Q: A histidine on one of the target's helices meets both aromatic and acidic side chains of a 74-residue minibinder. The target is a bacterial alkylhydroperoxidase AhpD family core domain-containing protein.

Target sequence: MLGIIRLVSRQPVVDAVKLAFYRPEFYGGGALTNEAMRGPSAWSIGERELMAAYVSKVNQCPFCVAAHTATSNICYDDATAAATLADLETAPIAEPLRATLRLLGKLTREHSVDADDVRAVLTAGVTPERVKDALAVSLVFNITDRLANAFDFEVAGPAAMQAGARHLVKRGYA

Starting binder: SLFNAKGLGFFGVPLMLSMLAKIFDQLDNNEELDRLFESIAQEIVRDAFGDDDEDAHAFFQEIIDLMLRRRRAR

Predicted complex (target, then binder):
């Protein structure tokens, strides 16, 4: 591959990309991410997009923060995601979601939670099944945020990011 | 489809585009290679989302343009 600078055809480059990326289920995990974000759940699509945005903020992933903020804003009023990322405790969101985001933030920052952390979420009215669904969102974006940062994904400007968000609302992650 | 990019999704496509950019970083930098990069990148997007997903194409074309600008700044 290196030293094929005199290549005038695209096919050897295409072949190199196909070889490097032959297992797409591992690289960005469309099916896994789509199950977490769009599969059956008592959490709405907008709520899961906000979970993704929040985890991504904690992981300092600007691509993922931008994408999920824009997508969450389509599902909510435009200001909800930004307000939540700015200050979770004053955000205009329901307490079950706030408590869940608190759990996900601690998990992402500290890499562990304890029984009292989970109890606080259950006490806020979140069922165990909804906790599991939120943890699934956290799982996929703790992976995705790291990959996006490792490869320094370009962050699109506002108009293009809005188009990406519309795509995610309409077509999901697969 | 040329790349078998179905299933990569919104987050898998930019990973593949990033790998493409790294391959091109090993080559000389000129306009002909930039046009080849863009052509291949656009085909990856078409493979992943089809020809008629205008939102995906608008989003990823800006990503491609930003990648090209970064390449030229090197």
């Amino acid at each position: 591959m290196l030293g094929i600078i005199r290549l005038v055809s695209r096919q050897p480059v295409v072949d190199a990309v196909k070889l490097a990326f032959y297992r797409p289920e591992f690289y960005g995990g469309g099916a896994l991410t789509n199950e977490a974000m769009r599969g059956p759940s008592a959490w709405s699509i907008g709520e899961r997009e906000l979970m993704a945005a929040y985890v991504s903020k904690v992981n300092q992933c600007p691509f993922c923060v931008a994408a999920h903020t824009a997508t969450s804003n389509i599902c909510y009023d435009d200001a909800t995601a930004a307000a939540t990322l700015a200050d979770l405790e004053t955000a205009p969101i329901a307490e079950p979601l706030r408590a869940t985001l608190r759990l996900l933030g601690k998990l992402t920052r500290e890499h562990s939670v304890d029984a009292d952390d989970v109890r606080a979420v259950l006490t806020a009215g979140v069922t165990p099944e909804r906790v599991k669904d939120a943890l699934a969102v956290s799982l996929v974006f703790n992976i995705t945020d790291r990959l996006a940062n490792a490869f320094d994904f370009e962050v699109a400007g506002p108009a293009a990011m809005q188009a990406g968000a519309r795509h995610l609302v309409k077509r999901g992650y697969a | 489809s040329l790349f078998n990019a179905k299933g990569l999704g919104f987050f898998g496509v930019p990973l593949m585009l990033s790998m493409l950019a790294k391959i091109f970083d090993q080559l000389d930098n000129n306009e002909e290679l930039d046009r080849l990069f863009e052509s291949i990148a656009q085909e990856i997007v078409r493979d992943a989302f089809g020809d008629d997903d205008e939102d995906a194409h608008a989003f990823f074309q800006e990503i491609i343009d930003l990648m090209l600008r970064r390449r030229r700044a090197r």

What surrounds that histidine?

A: All structures and outcomes here come from computation, not measurement. The target's His167 adjoins its basic Arg166 and Lys170, facing binder helix 3, which also runs along the target's Glu154 loop. Binder helix 1 covers a hydrophobic surface including the target's Phe21, Phe63, Phe151 and Phe153, while helix 2 reaches the target's Arg10.

Q: The starting design is the current lead. Is predicted binding gained or reduced with M16P, H57Q and I63Q?

A: Greatly reduced, with no reliable pose. In the current lead, binder Met16 in helix 1 touches the target's Val17 and Phe21. In helix 3, Ile63 touches the target's Glu154 and Ala156, while His57 has no lasting partner. Proline may disrupt helix 1, but the mutations cannot be judged separately.

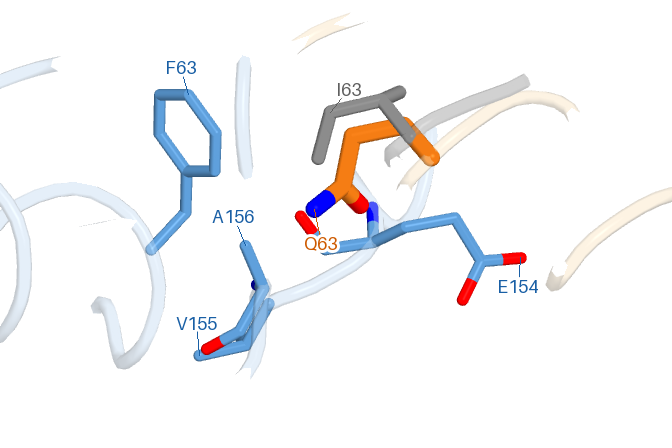
I63Q laid onto the earlier pose near target Glu154 and Ala156, with the old side chain gray, the new orange and target residues blue. Throughout, dashed lines are the polar contacts of just the one model drawn; the description keeps to bonds found in a majority of the models.

Q: Would a G9W and L36F variant be expected to bind better or worse than the current lead?

A: Worse. Binder loop residue Gly9 only grazes the target, whereas tryptophan covers target Gly28 to Gly30 and hydrogen-bonds to the Tyr27 backbone. Binder position 36 in helix 2 trades target Arg10 for Val13. The pose shifts, and binder Leu2 and Phe3 lose target Val14. The added bulk may displace the binder.

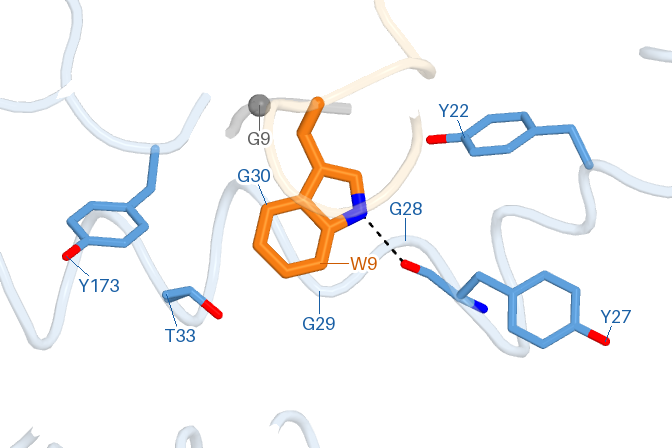
G9W beside target Tyr27, Gly28, Gly29 and Gly30.

Q: Is the predicted effect of D55R, A56E and L66E on affinity positive, negative or null?

A: Strongly negative, and no dependable pose emerges. All three lie in binder helix 3. Asp55 normally forms salt bridges with target Arg166 and Lys170, Ala56 touches target His167, and Leu66 rests on target Glu154. Arg55 and Glu66 would each face like charges, so repulsion is plausible.

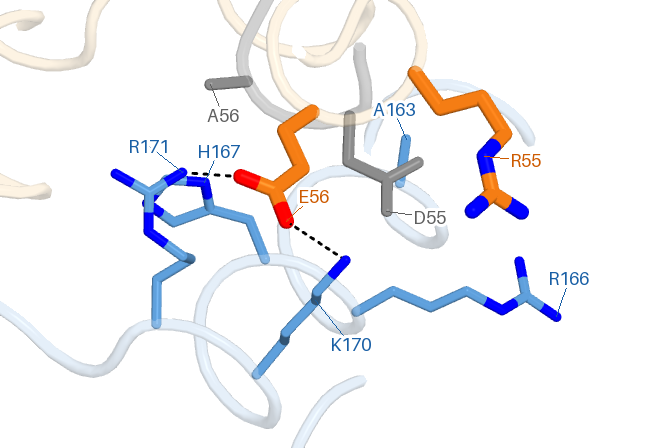
D55R and A56E near target Arg166, His167 and Lys170.

Q: With F11W and D55I, does the model gain or lose binding?

A: It loses a great deal, leaving the pose uncertain. Binder Phe11 in helix 1 sits among target Phe63, His68 and Thr144, where tryptophan may be too large. Isoleucine at binder position 55 cannot make aspartate's salt bridges. Either could be responsible.

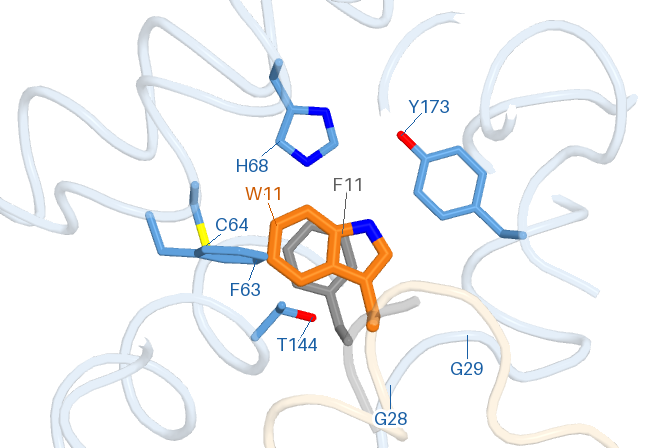
F11W among target Phe63, Cys64, His68 and Thr144.

Q: Do M16L, E43Y and D55R give a better or worse predicted binder?

A: Far worse, with no trustworthy placement. Leucine keeps binder position 16 hydrophobic, but tyrosine removes the charge that pairs Glu43, in helix 2, with target Arg10. Binder Asp55 is again replaced, which makes its lost charge a recurring suspect, though never an isolated one.

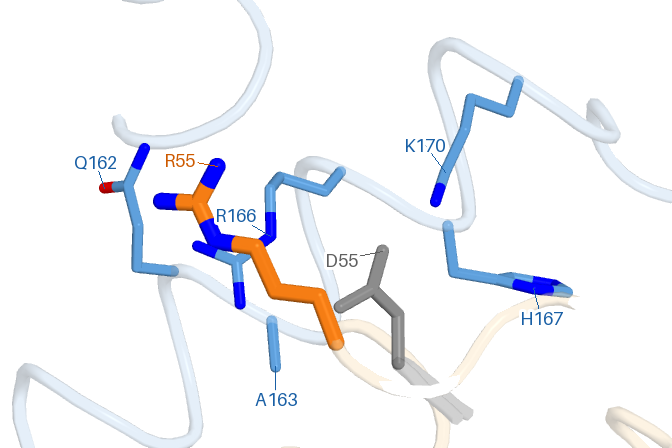
D55R laid onto the earlier pose near target Arg166 and Lys170.

Q: What is the computed effect of D28A and D53S on affinity?

A: Sharply negative, without a credible pose. Both are binder loop residues: Asp28 only brushes target Ile5, while Asp53 hydrogen-bonds to target His167. Shorter, neutral serine may fail to keep that bond.

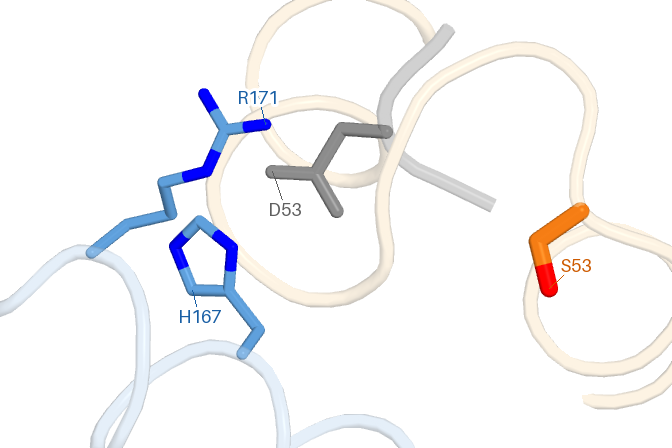
D53S laid onto the earlier pose near target His167 and Arg171.

Q: Is binding predicted to rise or fall with L20I and R70K?

A: It rises, and this variant becomes the current lead. Binder Ile20 in helix 1 keeps leucine's contact with target Val17 and adds Phe21. Lys70 in helix 3 preserves arginine's salt bridges to target Asp152 and Glu154. Better hydrophobic fit may explain the gain, which comes despite binder Glu43 losing its bridge to target Arg10.

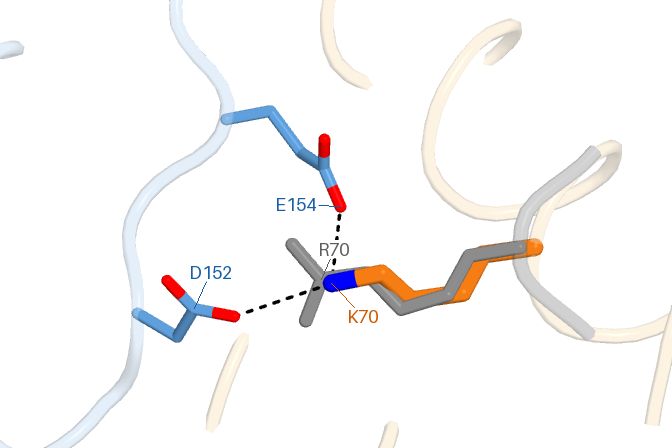
R70K beside target Asp152 and Glu154.

Q: Would F10Y with L36F be expected to bind better or worse than the current lead?

A: Neither; about the same, so the current lead stays. Binder Tyr10 in helix 1 meets target Phe63, Ala67, Gly164 and Leu168, just as phenylalanine does. Binder Phe36 likewise keeps target Arg10 and Val13. Its apparent tolerance here points toward G9W as the trouble in the earlier pairing.

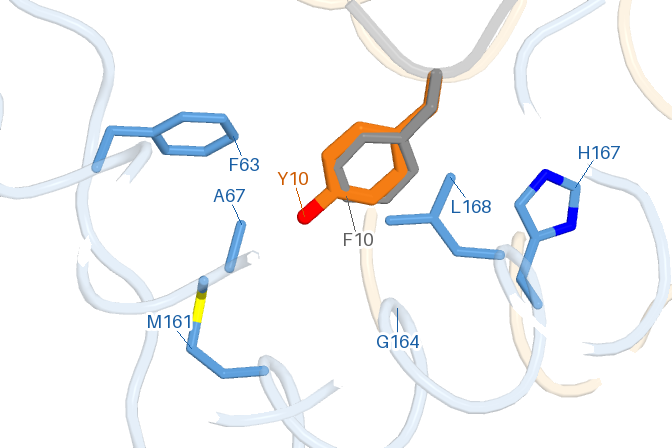
F10Y among target Phe63, Ala67, Gly164 and Leu168.

Q: Are F10M and E62Y positive, negative or null for predicted affinity?

A: Heavily negative, and the pose is unresolved. Methionine removes the ring from binder position 10. Binder Glu62 in helix 3 lies against target Ala156 and Ala160 and hydrogen-bonds to the Gly157 backbone, an arrangement that bulky tyrosine may not reproduce.

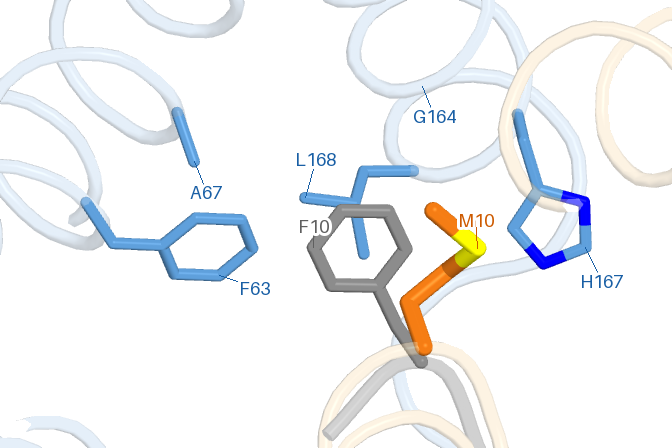
F10M near target Phe63, His167 and Leu168.

Q: Is modelled binding gained or reduced with F10L and S18N?

A: Reduced. Binder Leu10 keeps target Gly164 and Leu168 and adds His167, but loses Phe63 and Ala67. In helix 1, binder Asn18 adds target Phe153 to serine's contact with Phe151. Together with the tyrosine and methionine rounds, this suggests that position 10 prefers an aromatic ring.

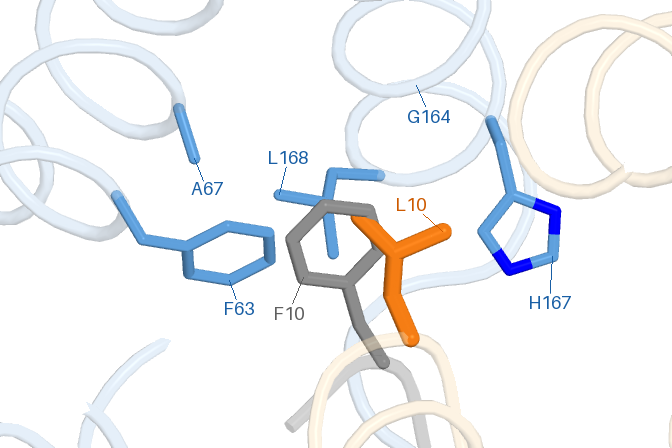
F10L near target Phe63, Ala67 and Leu168.

Q: How should a variant with L2R and D28P compare with the current lead?

A: It is predicted to bind better, and takes over as the current lead. Binder Arg2, in the opening loop, touches target Lys18 as leucine does, and position 28 has no persistent contact before or after. The contacts don't explain the gain, though proline might stiffen its loop.

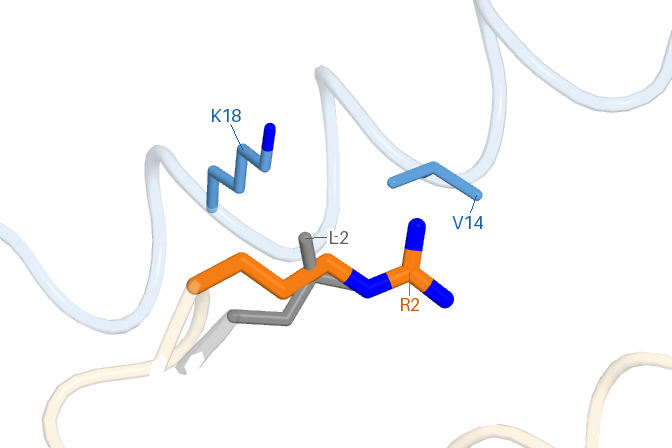
L2R near target Val14 and Lys18.

Q: Which way do F49A and I63R move predicted affinity?

A: Steeply downward. Binder Phe49 in helix 2 rests on target His167, whereas alanine only skims Arg171. Binder Arg63 swaps isoleucine's packing on target Glu154 and Ala156 for a hydrogen bond to the Glu154 backbone. Neighbouring binder Phe59 and Glu62 lose contacts too, so the new bond seems poor compensation.

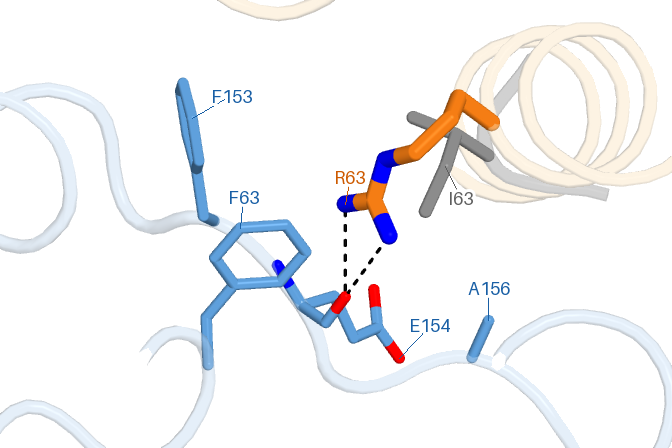
I63R beside target Glu154 and Ala156.

Q: Do M16A, A58E and L66Q add to predicted binding or take from it?

A: Neither; it is essentially unchanged, and none is kept. Binder Ala16 retains target Phe21 but loses Ala20 and Tyr27. In helix 3, Glu58 turns a glancing contact into a salt bridge with target Arg166, and Gln66 adds a hydrogen bond to the target's Val155 backbone. Binder Ile63 loses its packing, so gains and losses may cancel.

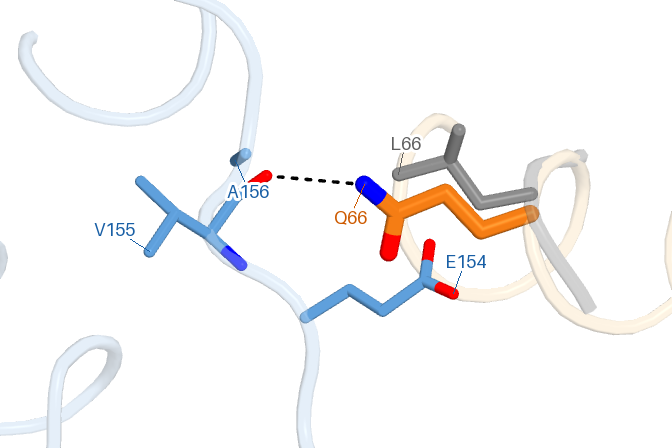
L66Q beside target Glu154, Val155 and Ala156.

Q: Is a variant with P14A, N29P and A58E expected to bind better or worse?

A: Better, making it the current lead. Binder Ala14 keeps proline's contact with target Phe153 and may suit helix 1 better. Loop position 29 stays without a steady partner. Binder Glu58 again touches target Ala163 and pairs with Arg166. That charge match looks helpful, but its previous round is neutral, so it cannot take sole credit.

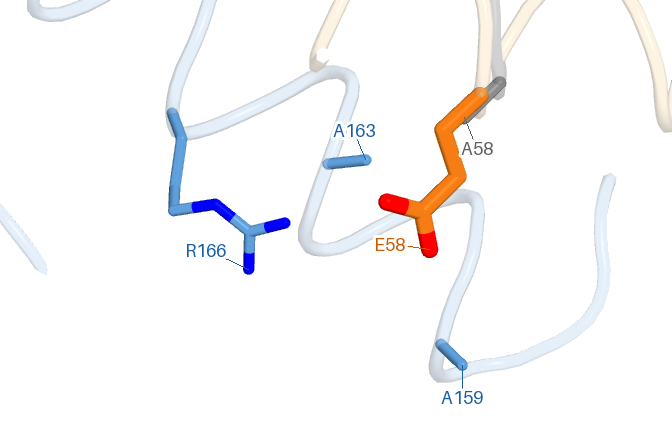
A58E near target Ala163 and Arg166.

Q: Is the computed effect of R2L and D55E positive, negative or null?

A: Negative. Binder Leu2 touches target Val14 instead of Lys18. Binder Glu55 keeps the bridges to target Arg166 and Lys170, but Glu58 loses its own to Arg166, and Phe59 loses target Ala163. The longer acid may crowd its neighbours, although undoing L2R could also matter.

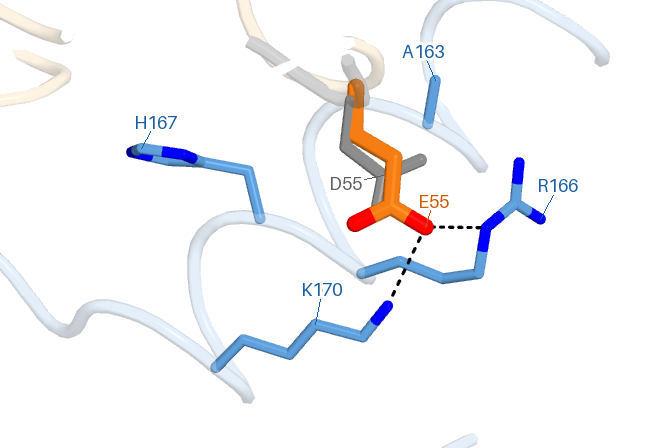
D55E near target Arg166, His167 and Lys170.

Q: With L27F and F59T, is predicted binding gained or reduced?

A: Much reduced. Binder loop position 27 goes from no steady contact to grazing target Ile4. Binder Phe59 in helix 3 spans target Phe63, Ala156, Met161, Ala163 and Gly164. Threonine packs only on Gly164, and its hydrogen bonds to the target's backbone probably cannot replace the ring.

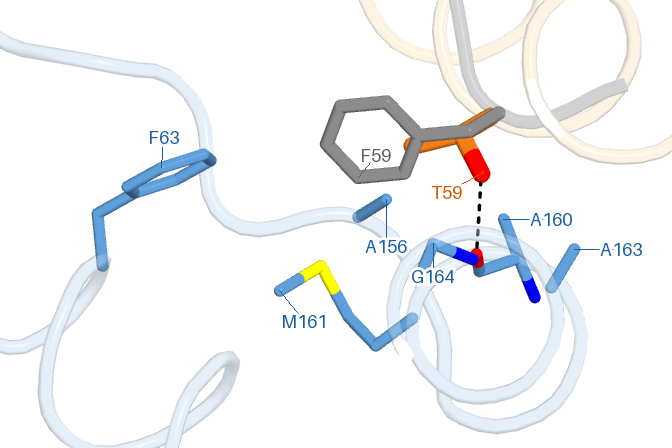
F59T among target Phe63, Ala160, Met161 and Gly164.

Q: Would G7H, G9V and L15E make a better or worse binder than the current lead?

A: A far worse one, by prediction. In the binder's opening loop, His7 loses glycine's faint contact with target Gly30, while Val9 presses on target Gly28, Gly30 and Tyr173. In helix 1, Glu15 loses leucine's contact with target Leu147 and hydrogen-bonds to the Gly28 backbone. Its charge sits among target Tyr27, Phe151 and Phe153, which is probably costly.

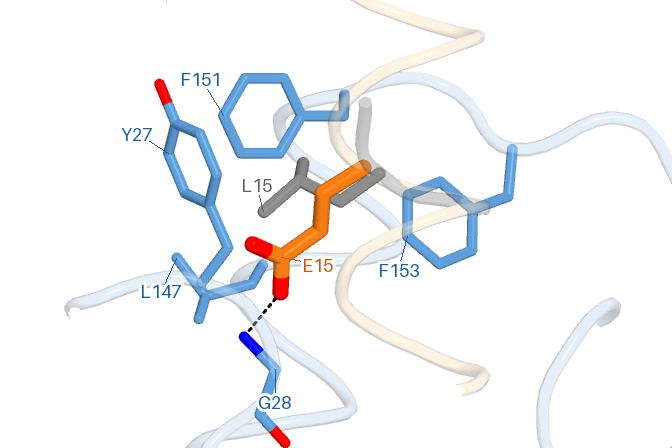
L15E among target Tyr27, Leu147, Phe151 and Phe153.

Q: Which design comes out best overall?

A: The one carrying L2R, P14A, L20I, D28P, N29P, A58E and R70K. It is predicted to bind far better than the start, with a confidently modelled interface.

Final binder: SRFNAKGLGFFGVALMLSMIAKIFDQLPPNEELDRLFESIAQEIVRDAFGDDDEDAHEFFQEIIDLMLRKRRAR

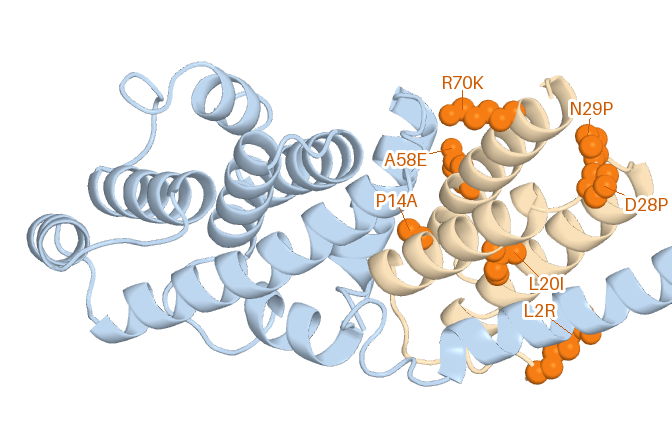
The final complex, with the target pale blue, the binder pale orange and side chains that differ from the start as orange spheres.

Q: What does this target want from a binder?

A: Mutations come in groups, so single-position preferences are inferences. The predictions favor a hydrophobic centre: aromatic rings at binder positions 10 and 59 against target Phe63, and at 49 against His167. Binder Phe11, Leu15 and Ile20 cover the surface running from target Thr144 and Phe153 to Phe21, while Ile63 rests on the Glu154 loop.

Around that centre, they favor matched charges. Binder Asp53, Asp55 and Glu58 face target His167, Arg166, Lys170 and Arg171. Binder Glu62 bonds to the target's Gly157 backbone, and Lys22 and Lys70 meet target Asp152 and Glu154. Outside the interface, binder prolines at 28 and 29 accompany predicted gains.

The predictions discourage replacing binder Asp55, enlarging Gly9, putting charge at position 15, and trading hydrophobic packing at 59 or 63 for backbone hydrogen bonds.